# Nanobody design against Aequorivita acyl carrier protein

Target, the acyl carrier protein from Aequorivita: MEKEEIFKLIMSISTEVLPELEGKDIPITDSLKDWGANSIDRAEIVLMTLESLSLNIPMVEVTTTRTIEELVDILHARL

Starting nanobody, numbered sequentially rather than by an antibody scheme: EVQLVESGGGLVQAGGSLRLFCAASGFTLSDYFTAWLRQAPGKRREWVALISTQDIKLYADSVKDRFTISRDNAKNTVSLQMNSLKPEDTAIYFCARLKGRRRTLWGQGTQVTVSS

Predicted complex (target, then binder):
């Protein structure tokens, strides 16, 4: 699964958790925190993404990412 | 009526253990993600553990390897086993049914106090 596909999945899930993100062009280098996701929103987004990918990755590895790109890179390495 | 009710809180010595329970009524817990969060005095509410509908689990770094989230579908409950408790774990603990920010359902919370 390519990084671009993972990025699109994360953005689709993010919009499901935070509908106000619909139609926004969020750079992969940005943080969802800077776009209004609080800590539980971000944890929910991560968990939904892991479930969609059927991944069970150690929590520290996925919850310490700052940018969307960092999360994509971790997930891509495990697919 | 749709609600979550937490139980199992109390006073415990540092190094001790507690098991919290979150009982759901009016809906099936296994259809939703469930979270445990906590709020210490003067601090923001922070998540500590999440469980997905497929039993994928996330833990905050501060509780990793000490806390375990579990779901009992027959009893329609989620539990939090808390081991090796520290004074820093003192907080009101809440369970929440997650469905995006707008549709999150909260319990009223249960107090956990860890004395040194």
């Amino acid at each position: 699964m390519e990084k671009e596909e993972i990025f699109k999945l994360i953005m689709s899930i993010s919009t499901e958790v935070l509908p106000e993100l619909e139609g926004k062009d969020i750079p992969i280098t940005d943080s969802l925190k800077d776009w209004g996701a609080n800590s539980i929103d971000r944890a929910e987004i991560v968990l939904m993404t892991l479930e969609s990918l059927s991944l069970n990755i150690p929590m520290v590895e996925v919850t310490t990412t700052r940018t969307i790109e960092e999360l994509v890179d971790i997930l891509h390495a495990r697919l | 009526e749709v609600q979550l009710v937490e139980s199992g809180g109390g006073l415990v010595q540092a190094g001790g253990s507690l098991r919290l329970f979150c009982a759901a009524s009016g809906f099936t817990l296994s259809d939703y993600f469930t979270a445990w969060l906590r709020q210490a005095p003067g601090k923001r509410r922070e998540w500590v553990a999440l469980i997905s509908t497929q039993d994928i689990k996330l833990y905050a770094d501060s509780v990793k390897d000490r806390f375990t989230i579990s779901r009992d579908n027959a009893k329609n409950t989620v539990s939090l086993q808390m081991n090796s408790l520290k004074p820093e774990d003192t907080a009101i603990y809440f369970c929440a049914r997650l469905k995006g920010r707008r549709r999150t359902l909260w319990g009223q919370g249960t107090q956990v106090t860890v004395s040194s």

All structures and binding outcomes here were predicted, with no experimental measurements behind them.

## CDR2 and CDR3 along the target helix

Round 1 introduced I56K+L98E. In the binder's CDR2, I56 had rested against target L47, L50 and E51, while L98 in CDR3 had covered target I40 and E44. Predicted affinity decreased sharply. The nanobody could not be placed reliably, so there were no new contacts to inspect. A charge beside the target leucines or repulsion from target E44 could each have contributed.

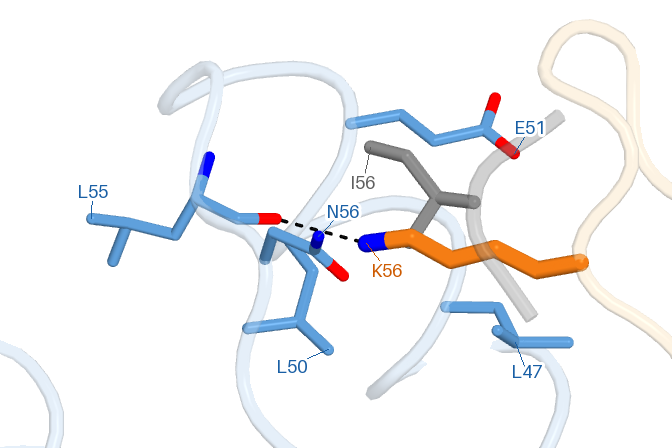
I56K near target L47, L50 and E51, with the old side chain in gray, the new one in orange and target residues in blue. Throughout, dashed lines are the polar contacts of just the one model drawn; a bond that most other predictions lack is treated as absent in the text.

Round 2 made Y59W in the starting design, where the CDR2 tyrosine only grazed target M59. Predicted affinity was essentially unchanged. The tryptophan brushed target P58 and T63, and neighboring contacts shifted, but the position was probably too peripheral for a larger ring to matter.

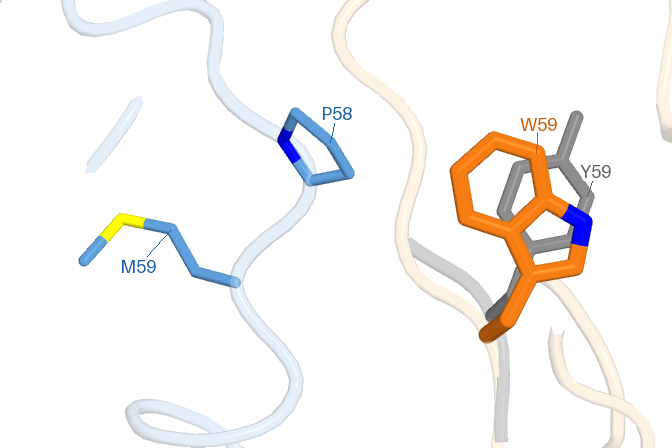
Y59W beside target P58 and M59.

In round 3, K57L replaced a CDR2 lysine that had scarcely reached target N56. The mutation made no appreciable difference to predicted binding. Leucine had similarly faint contact with target M59, suggesting that neither side chain contributed much.

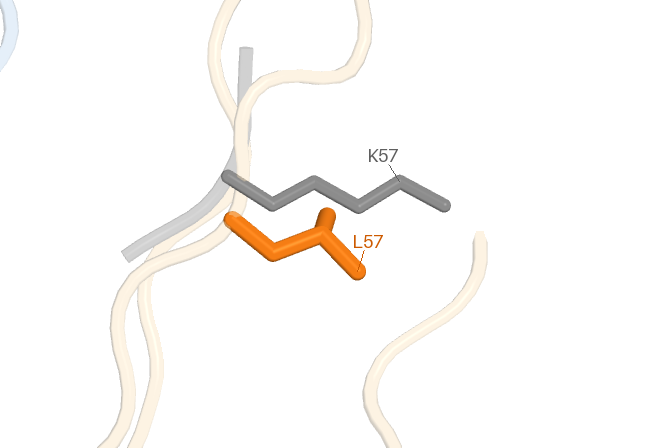
K57L, with no target residue near enough to be shown.

Round 4 combined L50Q+Y59R. Binder L50 had lain against target A43 and L47, with binder Y59 at the edge of target M59. The pair was predicted to weaken binding. Glutamine kept the leucine's partners, and arginine only skimmed target M59 and T63. A polar amide may have suited that nonpolar surface poorly, although neither mutation was tested alone.

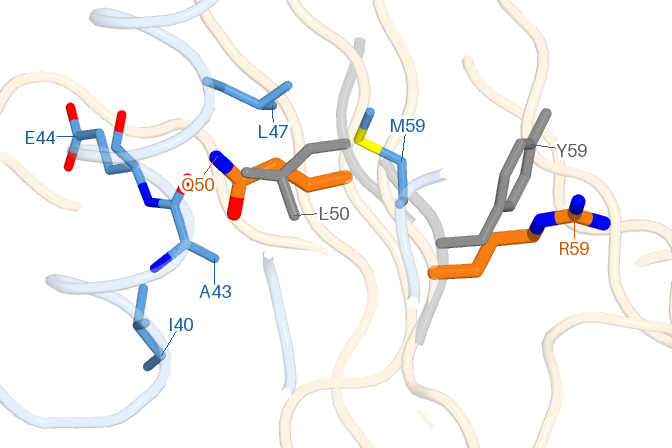
L50Q+Y59R with target A43, L47 and M59 among the surrounding residues.

Round 5 tested Y59D+L98I, changing the tyrosine near target M59 and the leucine on target I40 and E44. This variant was a much poorer predicted binder, leaving the starting sequence as the best design so far. Aspartate made no stable contact, isoleucine kept the same partners as leucine, and binder S52 lost its packing against target L47. These changes did not readily explain so large a drop; added negative charge near an acidic target and isoleucine's different branching were both possible causes.

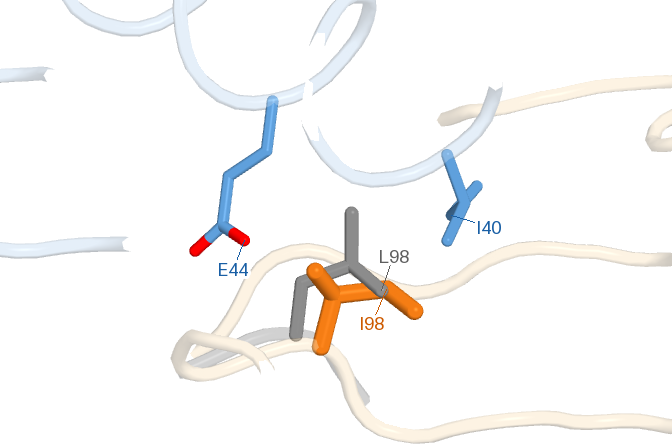
L98I next to target I40 and E44.

## CDR1, CDR3 and the neighboring CDR2 strand

Round 6 brought in F33N+L98R. Binder F33, in CDR1, had spanned target L47, M48 and E51, and binder L98 had touched target I40 and E44. Predicted affinity increased, and both mutations were carried forward. Asparagine hydrogen-bonded to target E44 and still touched L47. Arginine preserved the leucine's packing while forming salt bridges to target D41 and E44. The pair probably matched this acidic patch better than the hydrophobic residues had, but the gain could not be divided between them.

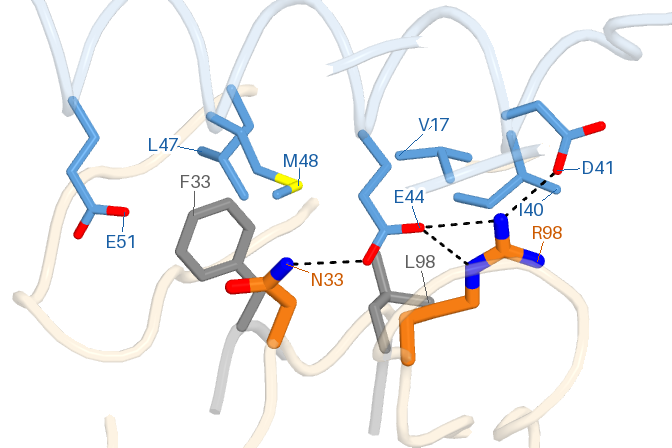
F33N+L98R with target I40, D41, E44, L47, M48 and E51.

Round 7 applied Y59W to this new design, in which the tyrosine had no lasting contact with the target. Predicted affinity stayed about level. Tryptophan found no partner either, consistent with a position outside the core of the interface.

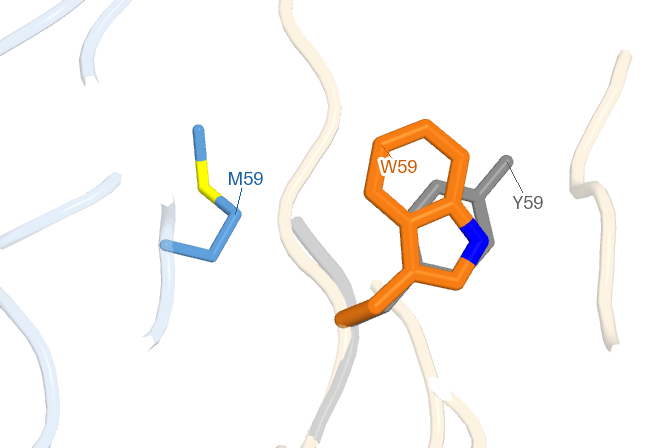
Y59W and target M59.

Round 8 paired N33F+L58F. Binder N33 had hydrogen-bonded to target E44 and touched L47, while binder L58 had sat against target A43, V46 and L47. Together the mutations were predicted to impair binding severely. The restored F33 touched target E44, L47, M48 and E51 without the hydrogen bond, and F58 met target V46, L47 and M59. Elsewhere, binder Q54 lost its backbone hydrogen bond to target E51, and framework residues W47 and D61 lost contact with target T63 and V60, respectively. The added bulk may have shifted how the nanobody sat.

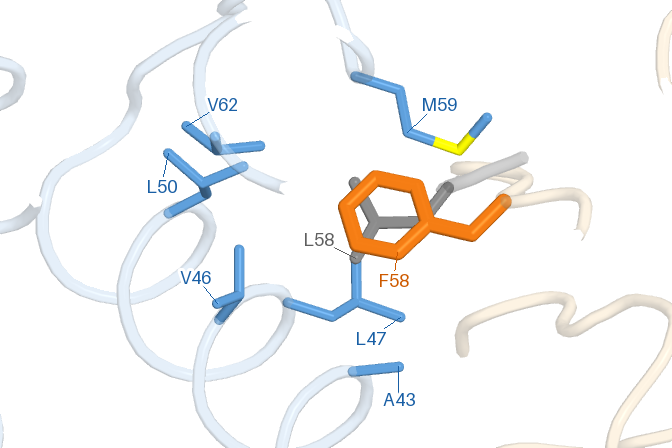
L58F among target A43, V46, L47, L50, M59 and V62.

Round 9 tested L58F alone, again replacing the leucine on target A43, V46 and L47. Predicted affinity was far lower than for the best design so far. No dependable binding arrangement emerged. The rigid ring apparently did not fit in this background, which also meant that the previous loss could not be pinned on N33F.

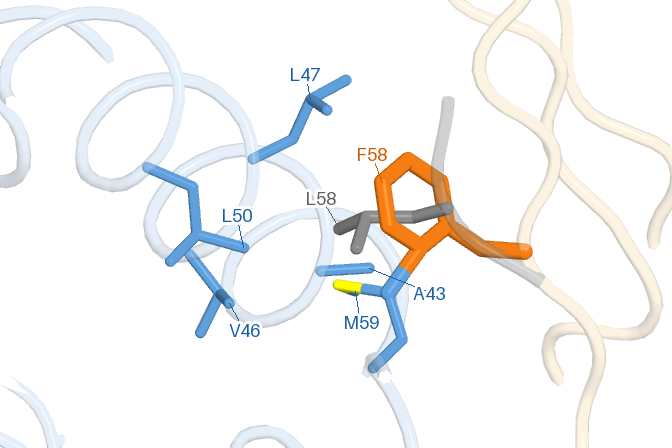
L58F with target A43, V46, L47, L50 and M59.

## The CDR2 loop, hydrophobic patch and CDR3 base

In round 10, S52G removed a CDR2 side chain that had touched target L47 and hydrogen-bonded to target E51. The mutation was predicted to strengthen binding and was kept. Glycine itself made little contact, but the backbones of binder T53 and D55 gained hydrogen bonds to target E51, and binder I56 reached target L50. Framework contacts with target T63 and V60 were lost. Glycine's small size and conformational freedom probably let the loop close around the glutamate, more than replacing what serine had supplied.

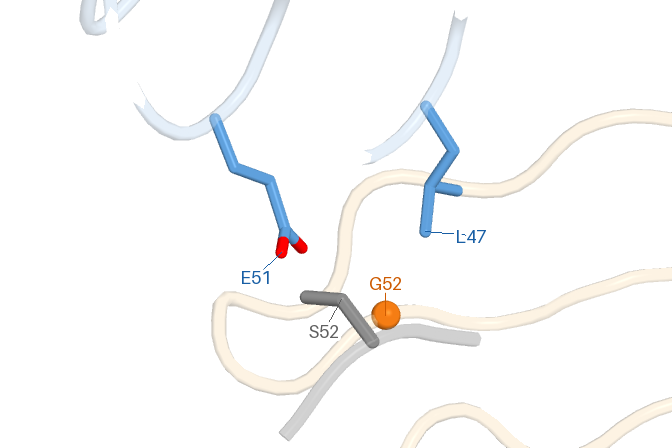
S52G beside target L47 and E51.

Round 11 made L58W, at a leucine that now contacted target A43, V46, L47, M59 and T63. There was little change in predicted affinity, and leucine stayed. Tryptophan additionally reached target L50 and V62, while binder W47 gained a hydrogen bond to target S39 and binder L50 lost contact with target E44. The cost of accommodating such a large ring may have offset its wider coverage.

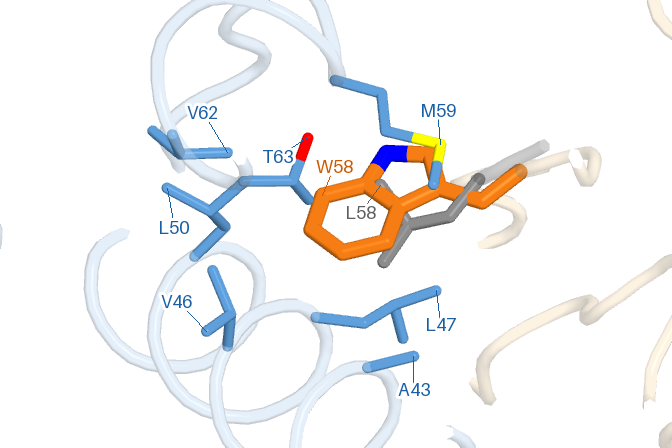
L58W among target A43, V46, L47, L50, M59, V62 and T63.

Round 12 introduced R98W, replacing the arginine that lay on target I40 and E44 and formed salt bridges to D41 and E44. A large decrease in predicted affinity followed. Tryptophan retained the packing but lost the salt bridges, and the backbone hydrogen bond between binder R101 and target V17 also disappeared. Bulk alone seemed unable to substitute for charge pairing here.

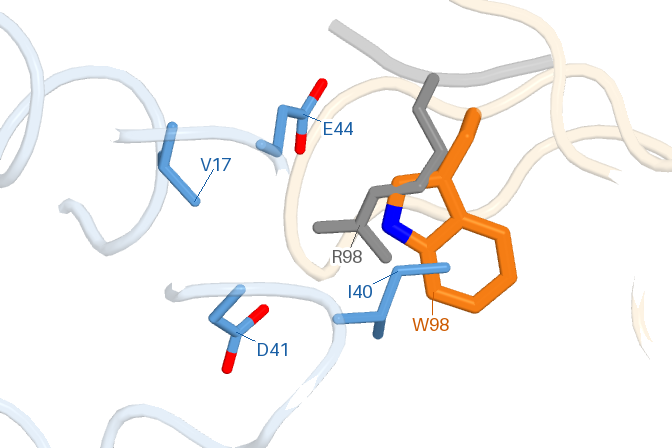
R98W near target V17, I40, D41 and E44.

Round 13 made L58F in the design carrying G52, where the leucine touched target A43, V46, L47, M59 and T63. The result was a better predicted binder and became the best design so far. Phenylalanine kept all those partners and added target L50, while binder W47 hydrogen-bonded to target S39. Only S52G distinguished this variant from that of round 9, so the altered loop probably allowed the ring to settle into the hydrophobic patch. Tryptophan had made similar contacts without a gain, suggesting that fit mattered more than size.

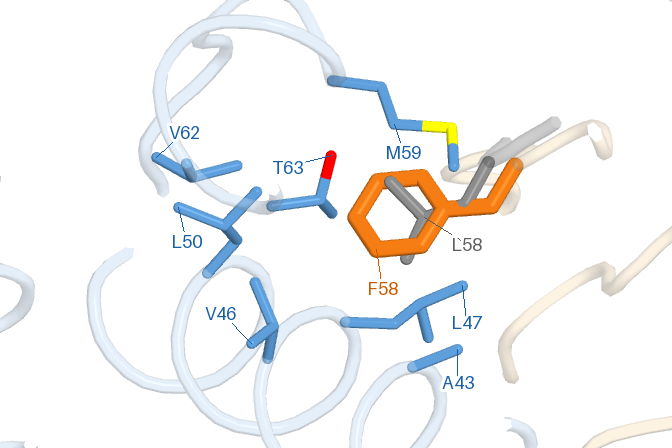
L58F surrounded by target A43, V46, L47, L50, M59, V62 and T63.

## The CDR2 rim and the CDR3 loop

Round 14 combined Q54K+Y59W. Binder Q54 had leaned on target E51 and made a backbone hydrogen bond to it, while Y59 had only brushed target M59. Predicted binding held roughly steady, and neither mutation was kept. Lysine preserved the glutamine's contacts and added a hydrogen bond to the backbone of target E51. Tryptophan settled against target M59 as binder W47 lost that contact, perhaps an even trade.

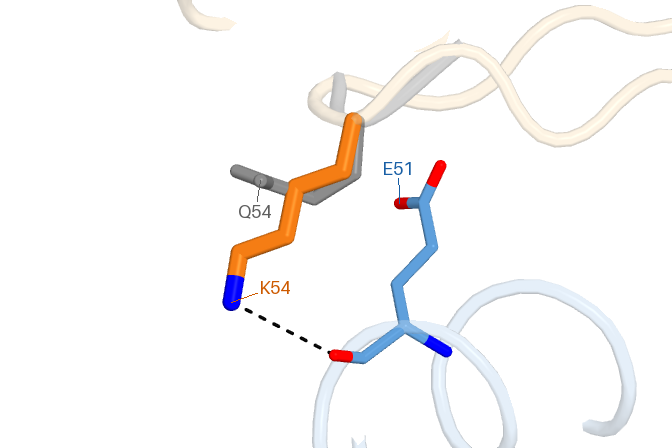
Q54K next to target E51.

Round 15 tested I56L+R101G. Binder I56 had touched target L47, L50 and E51, with a backbone hydrogen bond to E51. Binder R101 had formed salt bridges to target E20 and D41, touched L18, and hydrogen-bonded to the backbones of V17 and G36. Predicted affinity remained comparable, so the best design so far stood. Leucine reproduced the isoleucine's contacts, whereas glycine kept only the backbone bond to target V17, and some contacts elsewhere were lost. Binder R102 gained a salt bridge to target E20, which may have compensated in part, though the contacts did not fully explain this tolerance.

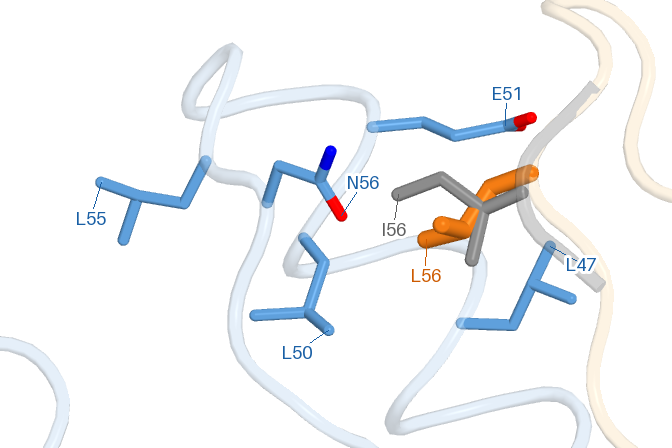
I56L near target L47, L50, E51, L55 and N56.

In round 16, R98D replaced the arginine that rested on target I40 and E44 and paired with the charges of D41 and E44. The mutation was predicted to weaken binding greatly. Aspartate lost those interactions and placed a negative charge close to target E44, most likely turning attraction into repulsion.

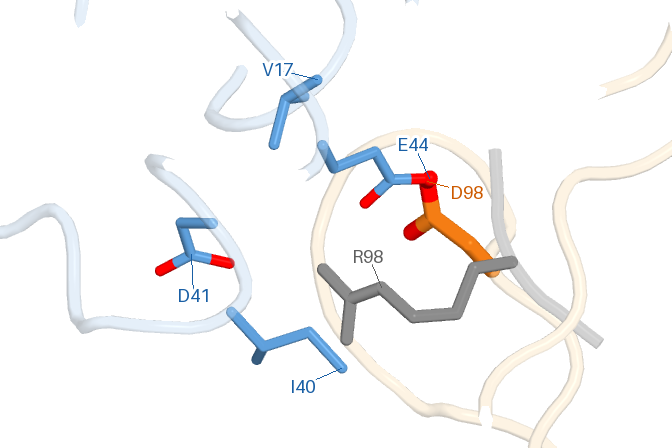
R98D with target V17, I40, D41 and E44.

## The whole interface

The best design overall came from round 13 and carried F33N+S52G+L58F+L98R. Its predicted affinity was far higher than that of the starting nanobody, and its interface was modelled with confidence.

Final sequence: EVQLVESGGGLVQAGGSLRLFCAASGFTLSDYNTAWLRQAPGKRREWVALIGTQDIKFYADSVKDRFTISRDNAKNTVSLQMNSLKPEDTAIYFCARRKGRRRTLWGQGTQVTVSS

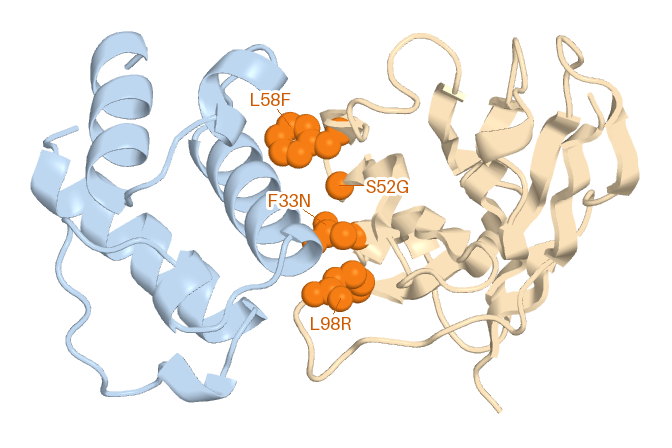
The final complex, with the target in pale blue, the binder in pale orange and the side chains that differ from the start as orange spheres.

The predictions favored a binder that met the target's acidic and hydrophobic surfaces with different chemistry. At target D41 and E44, they favored arginine at binder position 98, introduced together with a hydrogen-bonding asparagine at 33. Around target E51, they favored glycine at binder position 52, with the backbone of residues 53 to 56 supplying hydrogen bonds. On the patch around target A43, V46, L47, L50 and M59, phenylalanine was preferred at binder position 58, but only alongside G52. Binder W47, L50 and I56 provided the surrounding hydrophobic contacts.

Binder positions 57 and 59 offered no predicted gain, and the R101 side chain appeared dispensable, at least alongside I56L. The predictions argued against aspartate or tryptophan at binder position 98, and against F58 while S52 remained. Less certainly, because the mutations came in pairs, they also disfavored polar or charged side chains at binder positions 50 and 56.